# Fitting a nanobody to the strands and loops of a DUF2190 protein

This site on a DUF2190 domain-containing protein from Methylobacterium mixes exposed backbone, hydroxyl groups, charges of both signs and small nonpolar surfaces. A binder has to cover the nonpolar parts while replacing the hydrogen bonds that the polar parts would otherwise make with water.

Target sequence: MATNTAPVQPPAREYRAQVSHTVRRSVSFSDSTFVMPASIPAGALITSTQVLVATAFSAGAALTVGSAPGGNDIVAAADSAVTAAGVKRPDTATLKGPLAADTTLYGTITGGPAAGQAVVVFHYVPNNDA

Starting nanobody: QVQLQESGGGLVQAGESLRLSCAASGGTFSIKIMGWFRQAPGKEREFVASIVLSDGNPYAMDFVKGRFTISRDNSKNTLYLQMNSLKPEDTAVYYCAAQGRYGDLSKEEDYDYWGQGTQVTVSS

In silico complex, binder last:
Amino acid sequence: MATNTAPVQPPAREYRAQVSHTVRRSVSFSDSTFVMPASIPAGALITSTQVLVATAFSAGAALTVGSAPGGNDIVAAADSAVTAAGVKRPDTATLKGPLAADTTLYGTITGGPAAGQAVVVFHYVPNNDA
Amino acid sequence: QVQLQESGGGLVQAGESLRLSCAASGGTFSIKIMGWFRQAPGKEREFVASIVLSDGNPYAMDFVKGRFTISRDNSKNTLYLQMNSLKPEDTAVYYCAAQGRYGDLSKEEDYDYWGQGTQVTVSS
């Protein structure tokens, strides 16, 4: 061992650059819009999109996520399927990366639901080559 | 304590423009979202537009799209509302509001801090 500080962790290296990062947020029927709590950095690839529906939203409800407020280029309403409980994987969204810029994720819940609870989860791999 | 101070209101004629400003001050800066609401006489307060301060993407109601533009300065301490092509129905008290969290962009109950309001009167 070369260091008296004990090499408690190896330095960050390119083989660790593929570690998936997670952005998540709980949402409910009382929300009409929401903002994910962290932006996804420029150059990143979105590797997984999940909507974990704990309580089914009222009939007619949908959930969207976009790169701009009111948009749906990340989760389209037809893919959200939030009126049934369970894990939804709307991974057919068009915006997956590499992202051109640091991207804030903006959500909506439409249809004016009277019930519903979910967690929205994104996984991404950043571009560590910069 | 976060304090919000609106300015720029006044009396204008229909078709004219007006720019509202809102200066934020006080305590440790923690504001995430700022927005504008308005209340016409005898009506409930309604959402106009808001912005996430970190990236500046606006969110606005359809009735003002194309006429009103929300923005903020580089310091993120001042919020603006540029109001073009004003109509008599835009007459209202305009309130600046802010959230210290990432709540709903359009729901007034999610806004924690409020200004005292500035009167905008649009005459024909």
């Amino acid at each position: 061992m070369a260091t008296n500080t004990a090499p408690v962790q190896p330095p960050a290296r390119e083989y660790r650059a593929q570690v998936s990062h997670t952005v998540r947020r709980s949402v409910s029927f009382s929300d009409s819009t929401f903002v994910m709590p962290a932006s996804i950095p420029a150059g990143a690839l979105i590797t997984s999109t999940q909507v974990l529906v704990a309580t089914a939203f009222s009939a007619g409800a949908a959930l969207t996520v976009g790169s701009a407020p009111g948009g749906n280029d990340i989760v389209a309403a037809a893919d959200s399927a939030v009126t049934a409980a369970g894990v939804k994987r709307p991974d057919t969204a068009t915006l997956k990366g590499p992202l051109a810029a640091d991207t804030t994720l903006y959500g909506t819940i439409t249809g004016g639901p009277a019930a519903g609870q979910a967690v929205v989860v994104f996984h991404y791999v950043p571009n560590n080559d910069a | 304590q976060v304090q919000l101070q609106e300015s720029g209101g006044g009396l204008v004629q229909a078709g004219e423009s007006l720019r509202l400003s809102c200066a934020a001050s006080g305590g440790t800066f923690s504001i995430k979202i700022m927005g504008w609401f308005r209340q016409a006489p005898g009506k409930e307060r309604e959402f106009v537009a808001s912005i996430v301060l970190s990236d500046g993407n606006p969110y606005a109601m359809d009735f003002v799209k194309g006429r009103f533009t929300i923005s903020r300065d580089n310091s993120k301490n001042t919020l603006y509302l540029q109001m073009n092509s004003l109509k008599p129905e835009d007459t209202a008290v305009y309130y600046c509001a802010a959230q210290g969290r990432y709540g709903d962009l359009s729901k007034e109950e999610d806004y924690d801090y409020w200004g005292q309001g500035t009167q905008v009167t649009v005459s024909s």

Nothing here has been assayed; structures and binding effects are all model predictions. Numbering is sequential along each chain rather than following an antibody scheme.

The nanobody's CDR2 starts against target Pro69 and Tyr106, while CDR3 runs along target Ser30 to Pro37. Every mutation is in the nanobody, and each mutant is built on and compared with the reference, the best design up to that point.

## 1. D55R, Y59T, S106L

Predicted affinity falls sharply with D55R, Y59T and S106L. In the reference, Asp55 hydrogen-bonds to target Tyr106, Tyr59 rests on target Thr33 and Pro69, and binder Ser106 bonds to target Ser32. A reversed charge, a missing ring and a lost hydroxyl could each matter, but the mutant has no reliable pose to inspect.

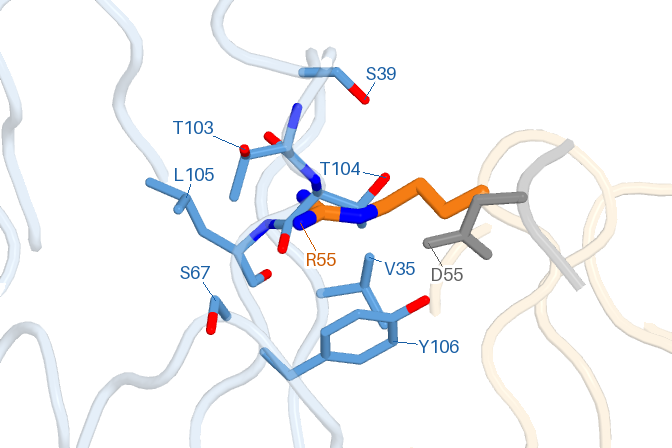
D55R overlaid on the reference pose near target Thr104 and Tyr106, with the old side chain gray, the new one orange and target residues blue. Throughout, dashed lines are the polar contacts of just the one model drawn; a bond that most other predictions lack is treated as absent in the text.

## 2. Y102D, G103P, D104E

Y102D, G103P and D104E are predicted to impair binding severely, and the model cannot place the mutant with confidence. Binder Tyr102 normally covers target Val35 and Pro37, a poor setting for a carboxylate. Proline restricts the backbone near target Arg25, and glutamate may overshoot the bonds that binder Asp104 makes to target Ser32 and Thr33.

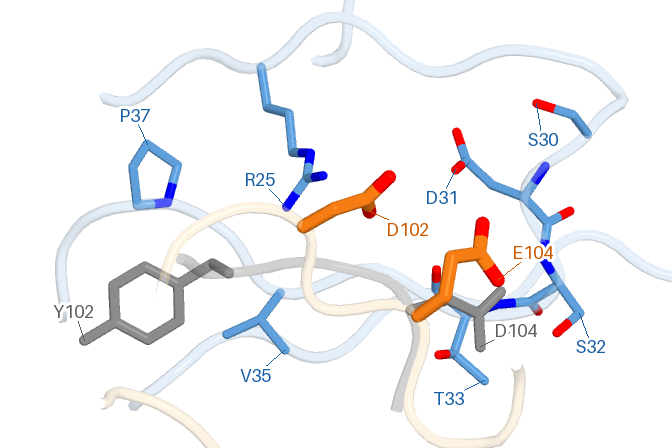
D104E and Y102D overlaid on the reference pose, with target Ser32, Thr33, Val35 and Pro37.

## 3. D55E

D55E alone is expected to reduce affinity greatly. Asp55 lies against target Tyr106 and hydrogen-bonds to it, whereas the glutamate mutant yields no dependable complex. The charge is the same and the chain just one methylene longer, which suggests that reach matters here.

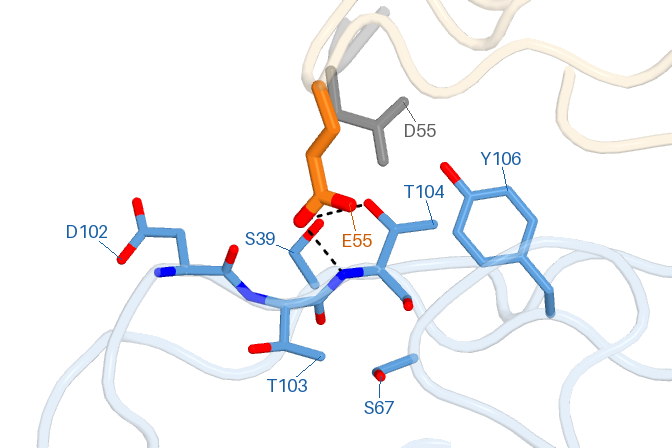
D55E beside target Thr104 and Tyr106.

## 4. Y102E, L105S

With Y102E and L105S, predicted affinity falls steeply and the binding mode becomes uncertain. Binder Tyr102 and Leu105 both lean on target Val35, with the leucine also touching target Thr33. Polar replacements probably cover this surface poorly, though their effects cannot be separated.

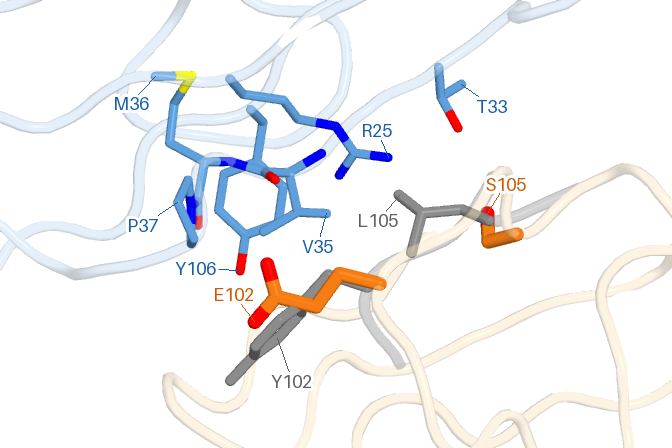
L105S and Y102E overlaid on the reference pose, with target Thr33, Val35 and Pro37.

## 5. V52Y, Y59W, L105S

Combining V52Y, Y59W and L105S is predicted to impair binding badly. No credible pose emerges. Larger rings may crowd the places where Val52 meets target Tyr106 and Tyr59 meets target Thr33 and Pro69. However, L105S is present again, so bulk need not be the cause.

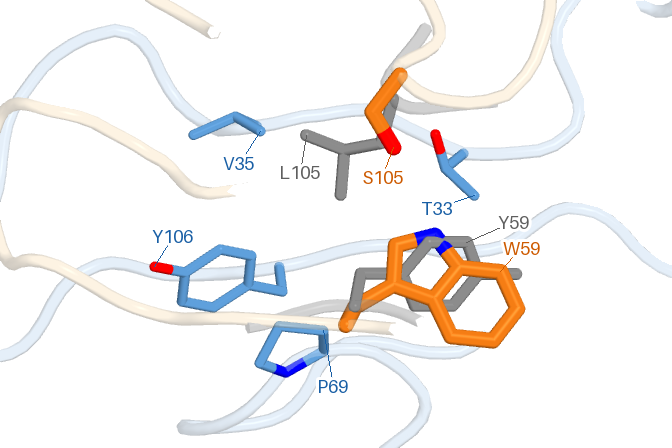
Y59W and L105S overlaid on the reference pose, with target Thr33, Val35 and Pro69.

## 6. D104K, S106T, K107S

The mutant carrying D104K, S106T and K107S is expected to have greatly reduced affinity, and its placement is unresolved. The original residues hydrogen-bond along target Ser30, Ser32 and Thr33. Lysine at binder position 104 would complement target Asp31, but cannot accept hydrogen bonds as aspartate does. Serine at 107 may be too short to reach the target Ser30 backbone.

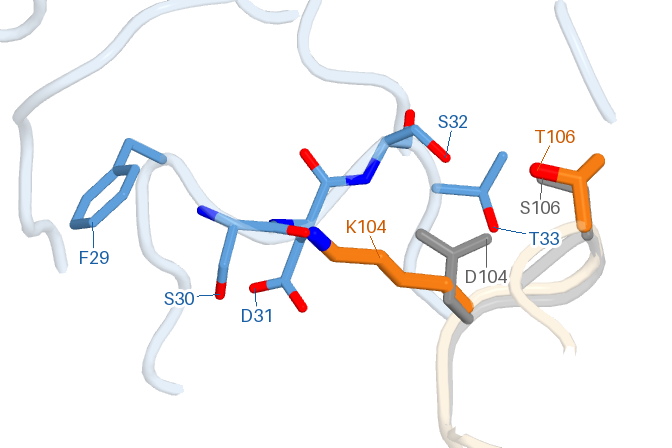
D104K and S106T overlaid on the reference pose, with target Asp31, Ser32 and Thr33.

## 7. N57L, K107R

Predicted affinity rises with N57L and K107R. Leu57 keeps the asparagine's contacts with target Pro69 and Tyr106 and adds target Ala68. Arg107 retains the lysine's bond to the target Ser30 backbone, while its broad guanidinium group also bonds to that serine's side chain and forms a salt bridge with target Asp31. Either change could contribute, and both enter the new reference.

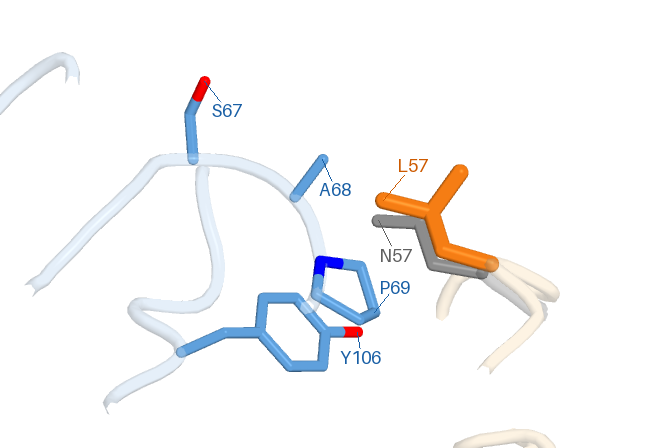
N57L beside target Ala68, Pro69 and Tyr106.

## 8. L57R

L57R is predicted to impair binding. Arginine still touches target Ala68 and Pro69 and gains a hydrogen bond to the target Ser67 backbone, but it leaves target Tyr106. Binder Asp55 also picks up contact with target Thr104. These gains apparently do not repay the lost ring contact and the added charge, so Leu57 stays.

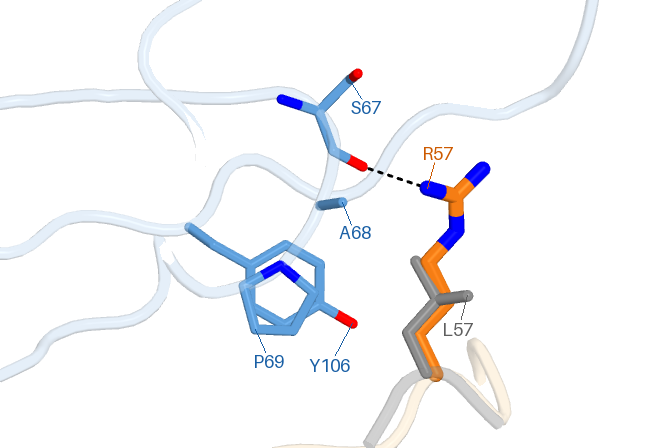
L57R with target Ser67, Ala68, Pro69 and Tyr106.

## 9. S54N, D55T, Y59M

A large fall in predicted affinity follows S54N, D55T and Y59M, with no trustworthy pose. Ser54 only grazes target Thr104, so the other two are likelier causes. Threonine removes the carboxylate that bonds to target Tyr106, and methionine replaces the flat ring on target Thr33 and Pro69 with a flexible chain.

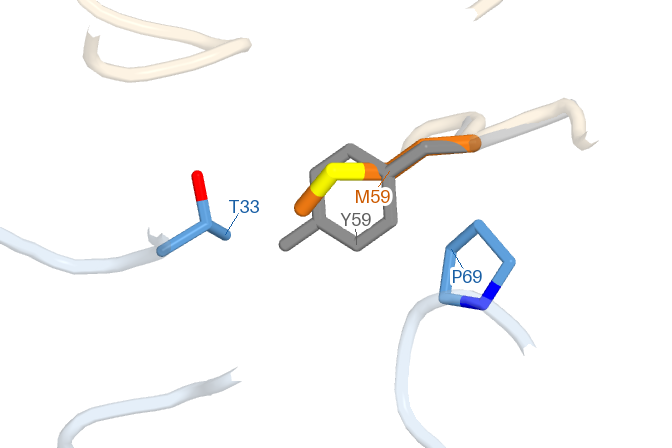
Y59M overlaid on the reference pose, with target Thr33 and Pro69.

## 10. L57N, D104N, S106N

Together, L57N, D104N and S106N are expected to enhance affinity. Binder Asp104 sits near the like charge of target Asp31, whereas the neutral Asn104 hydrogen-bonds to it. Asn104 gives up the bonds to the target Ser32 and Thr33 side chains, keeps those to their backbone, and adds packing on target Phe34. Binder Asn106 preserves the bond to target Ser32, and the restored Asn57 trades target Ala68 for a bond to the target Ser67 backbone.

Elsewhere, Asp55 gains a hydrogen bond to target Thr104, Tyr59 to target Thr33, and Gly103 to the target Val35 backbone, while binder Leu105 loses one to target Thr33. Relief of charge repulsion is a plausible explanation, but no mutation is isolated. All three are carried forward.

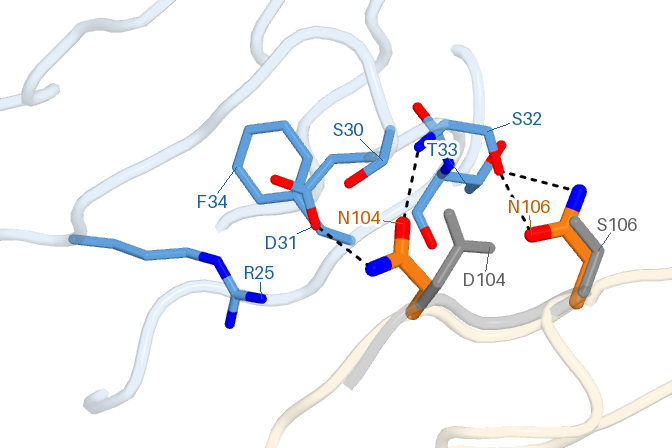
D104N and S106N with target Asp31, Ser32, Thr33 and Phe34.

## 11. N57D

Predicted affinity falls a long way with N57D. Aspartate keeps contact with target Pro69 but loses target Tyr106 and the Ser67 backbone bond. CDR3 also loosens from target Phe34, Val35 and Pro69. Since leucine is accommodated here without that bond, the cost of desolvating a charge is a likelier explanation than the missing bond alone.

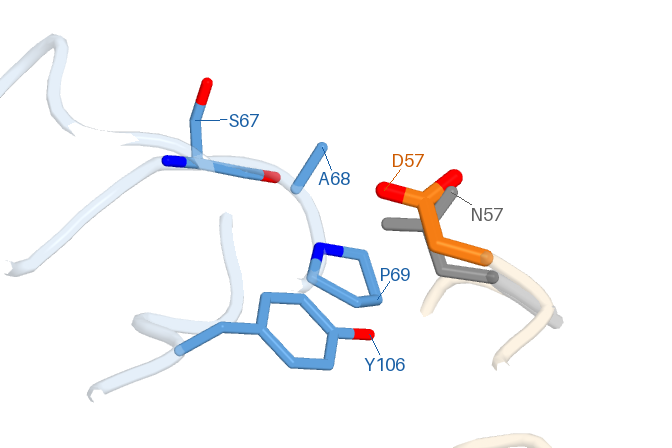
N57D with target Ser67, Pro69 and Tyr106.

## 12. Y59F, Y102F

Y59F and Y102F leave predicted affinity essentially unchanged, so the reference stands. Phe59 loses the hydrogen bond to target Thr33 but still packs there and on target Pro69. Binder Phe102 keeps target Val35 and Pro37, plus its backbone bond to target Arg25. The rings seem to matter more than their hydroxyls.

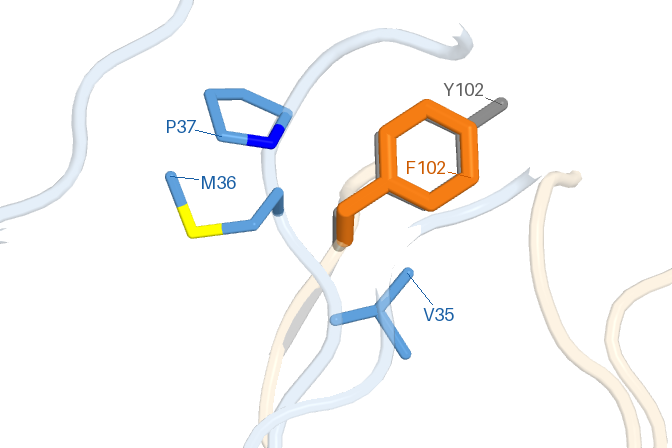
Y102F beside target Val35, Met36 and Pro37.

## 13. P58T

P58T is predicted to make little difference to binding and is not kept. Proline and threonine both merely brush target Pro69, consistent with a peripheral position. Neighboring Asn57 gains a hydrogen bond to target Tyr106 without evident benefit.

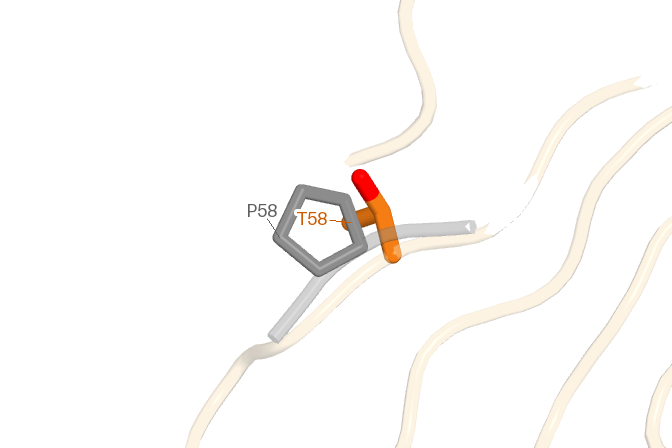
P58T, with no target residue near enough to be drawn.

## 14. D55Q, Y59A, R107T

D55Q, Y59A and R107T are expected to reduce affinity drastically, leaving no convincing complex. They alter Asp55's bonds to target Thr104 and Tyr106, remove the ring over target Thr33 and Pro69, and take away the charge paired with target Asp31. Both binding loops are affected, so blame cannot be assigned.

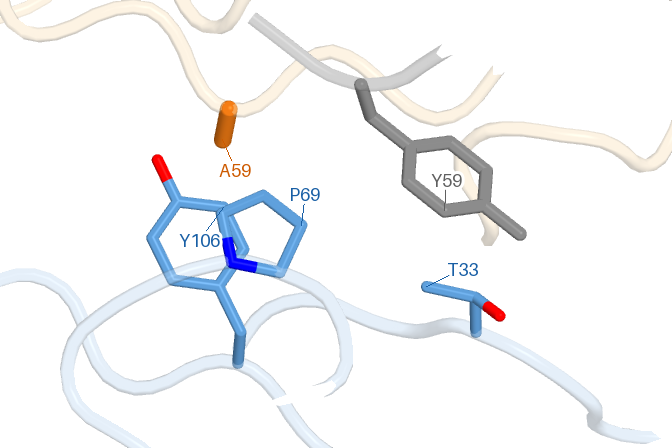
Y59A overlaid on the reference pose, with target Thr33, Pro69 and Tyr106.

## 15. Y59K, L105G

For Y59K with L105G, predicted affinity falls heavily and the pose is undetermined. In the reference, binder Leu105 pairs backbone to backbone with target Thr33 and packs against target Thr33, Val35, Pro69 and Tyr106. Glycine would presumably leave a cavity there, while lysine puts a charge where the Tyr59 ring lies.

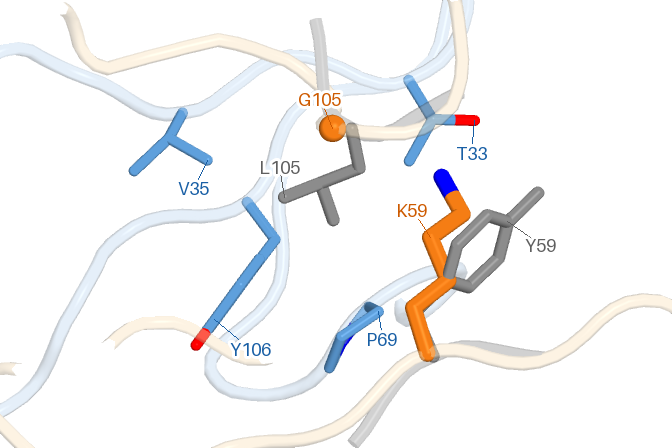
L105G and Y59K overlaid on the reference pose, with target Thr33, Val35, Pro69 and Tyr106.

## 16. R101E

R101E is predicted to improve binding and joins the reference. Neither arginine nor glutamate makes a lasting contact with the target, so direct contacts do not explain the gain. An effect on CDR3 shape or longer-range electrostatics is possible.

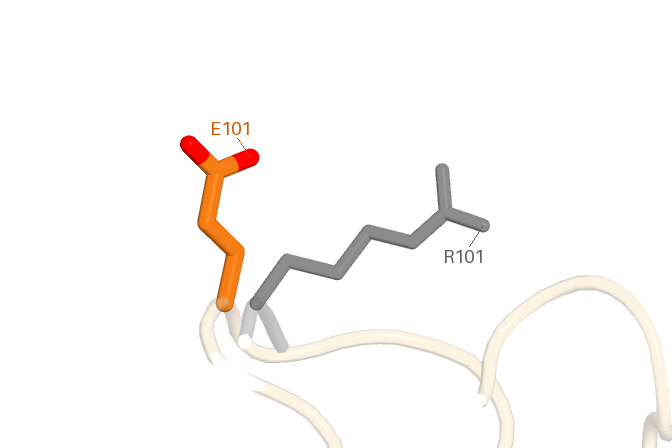
R101E, with no target residue within drawing range.

## 17. N57D

On the Glu101 background, N57D is again expected to reduce affinity sharply. The bond to the target Ser67 backbone disappears, although packing on both target Pro69 and Tyr106 survives this time. Binder Ile33 leaves target Val35, and Arg107 is no longer near the like charge of target Arg25. Lost Tyr106 contact therefore cannot be the whole problem at position 57, which points again to the charge.

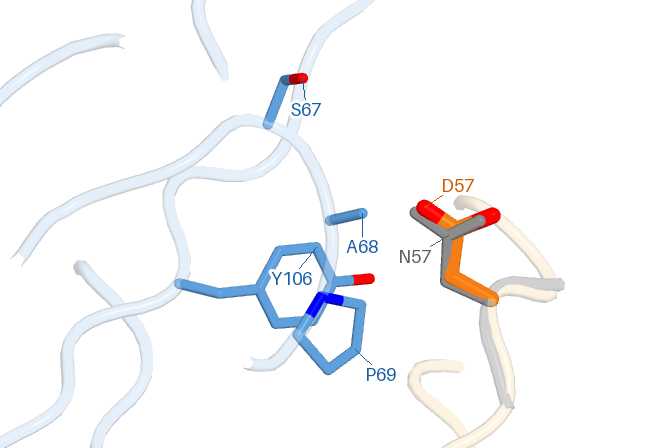
N57D among target Ser67, Ala68, Pro69 and Tyr106.

## 18. N104R

N104R is predicted to impair binding greatly. Arginine forms a salt bridge with target Asp31 and still touches target Phe34, but loses the asparagine's bonds to the target Ser32 and Thr33 backbone. Binder Ser54 gains a bond to target Thr104, while Asp55 loses its own, Asn57 releases target Ser67, and binder Leu105 leaves target Pro69. A short side chain that fits the backbone seems worth more here than an opposite charge.

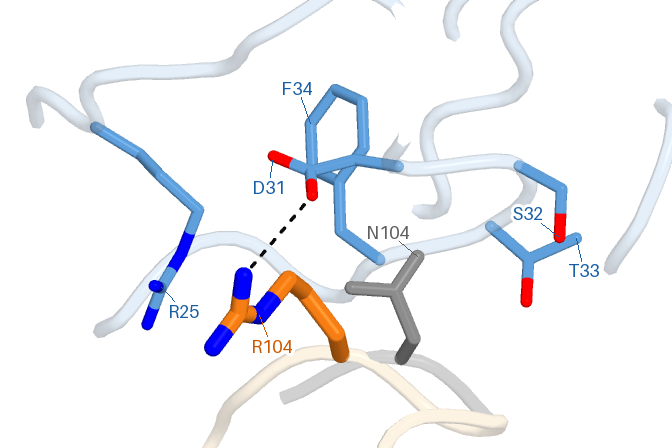
N104R with target Asp31, Ser32, Thr33 and Phe34.

## What the predictions favor

The best design is mutant 16, which differs from the start by R101E, D104N, S106N and K107R. Its predicted affinity is far higher, and its interface is modelled with confidence.

Final sequence: QVQLQESGGGLVQAGESLRLSCAASGGTFSIKIMGWFRQAPGKEREFVASIVLSDGNPYAMDFVKGRFTISRDNSKNTLYLQMNSLKPEDTAVYYCAAQGEYGNLNREEDYDYWGQGTQVTVSS

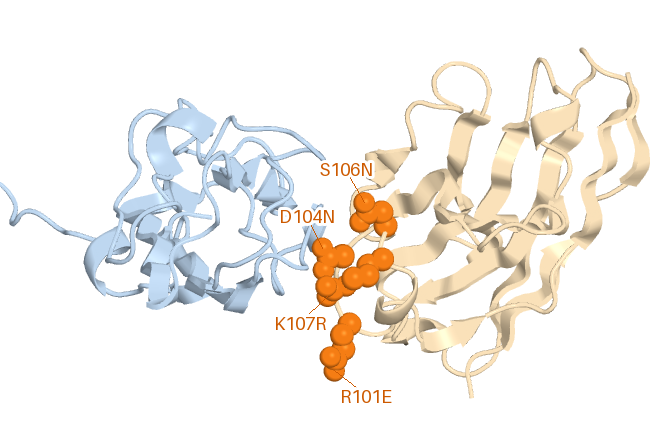
The final complex, with the target pale blue, the nanobody pale orange and side chains that differ from the start as orange spheres.

Along target Ser30 to Thr33, the predictions favor a close hydrogen-bonding fit: a short amide at binder position 104, a small polar side chain at 106, and arginine at 107 to pair with target Asp31. Over target Thr33, Val35, Pro37 and Pro69, they favor aromatic rings at binder 59 and 102 and leucine at 105, with Gly103 bonding to the target backbone. Most of these preferences are inferred from combined mutations.

Around target Tyr106, the favored arrangement is Val52 for packing, the short carboxylate of Asp55, and a neutral residue at 57. Glutamate is preferred to arginine at 101, for reasons the contacts do not reveal. The predictions argue against lengthening Asp55, putting a charge at 57, placing long side chains at 104, and stripping nonpolar bulk from 59, 102 or 105.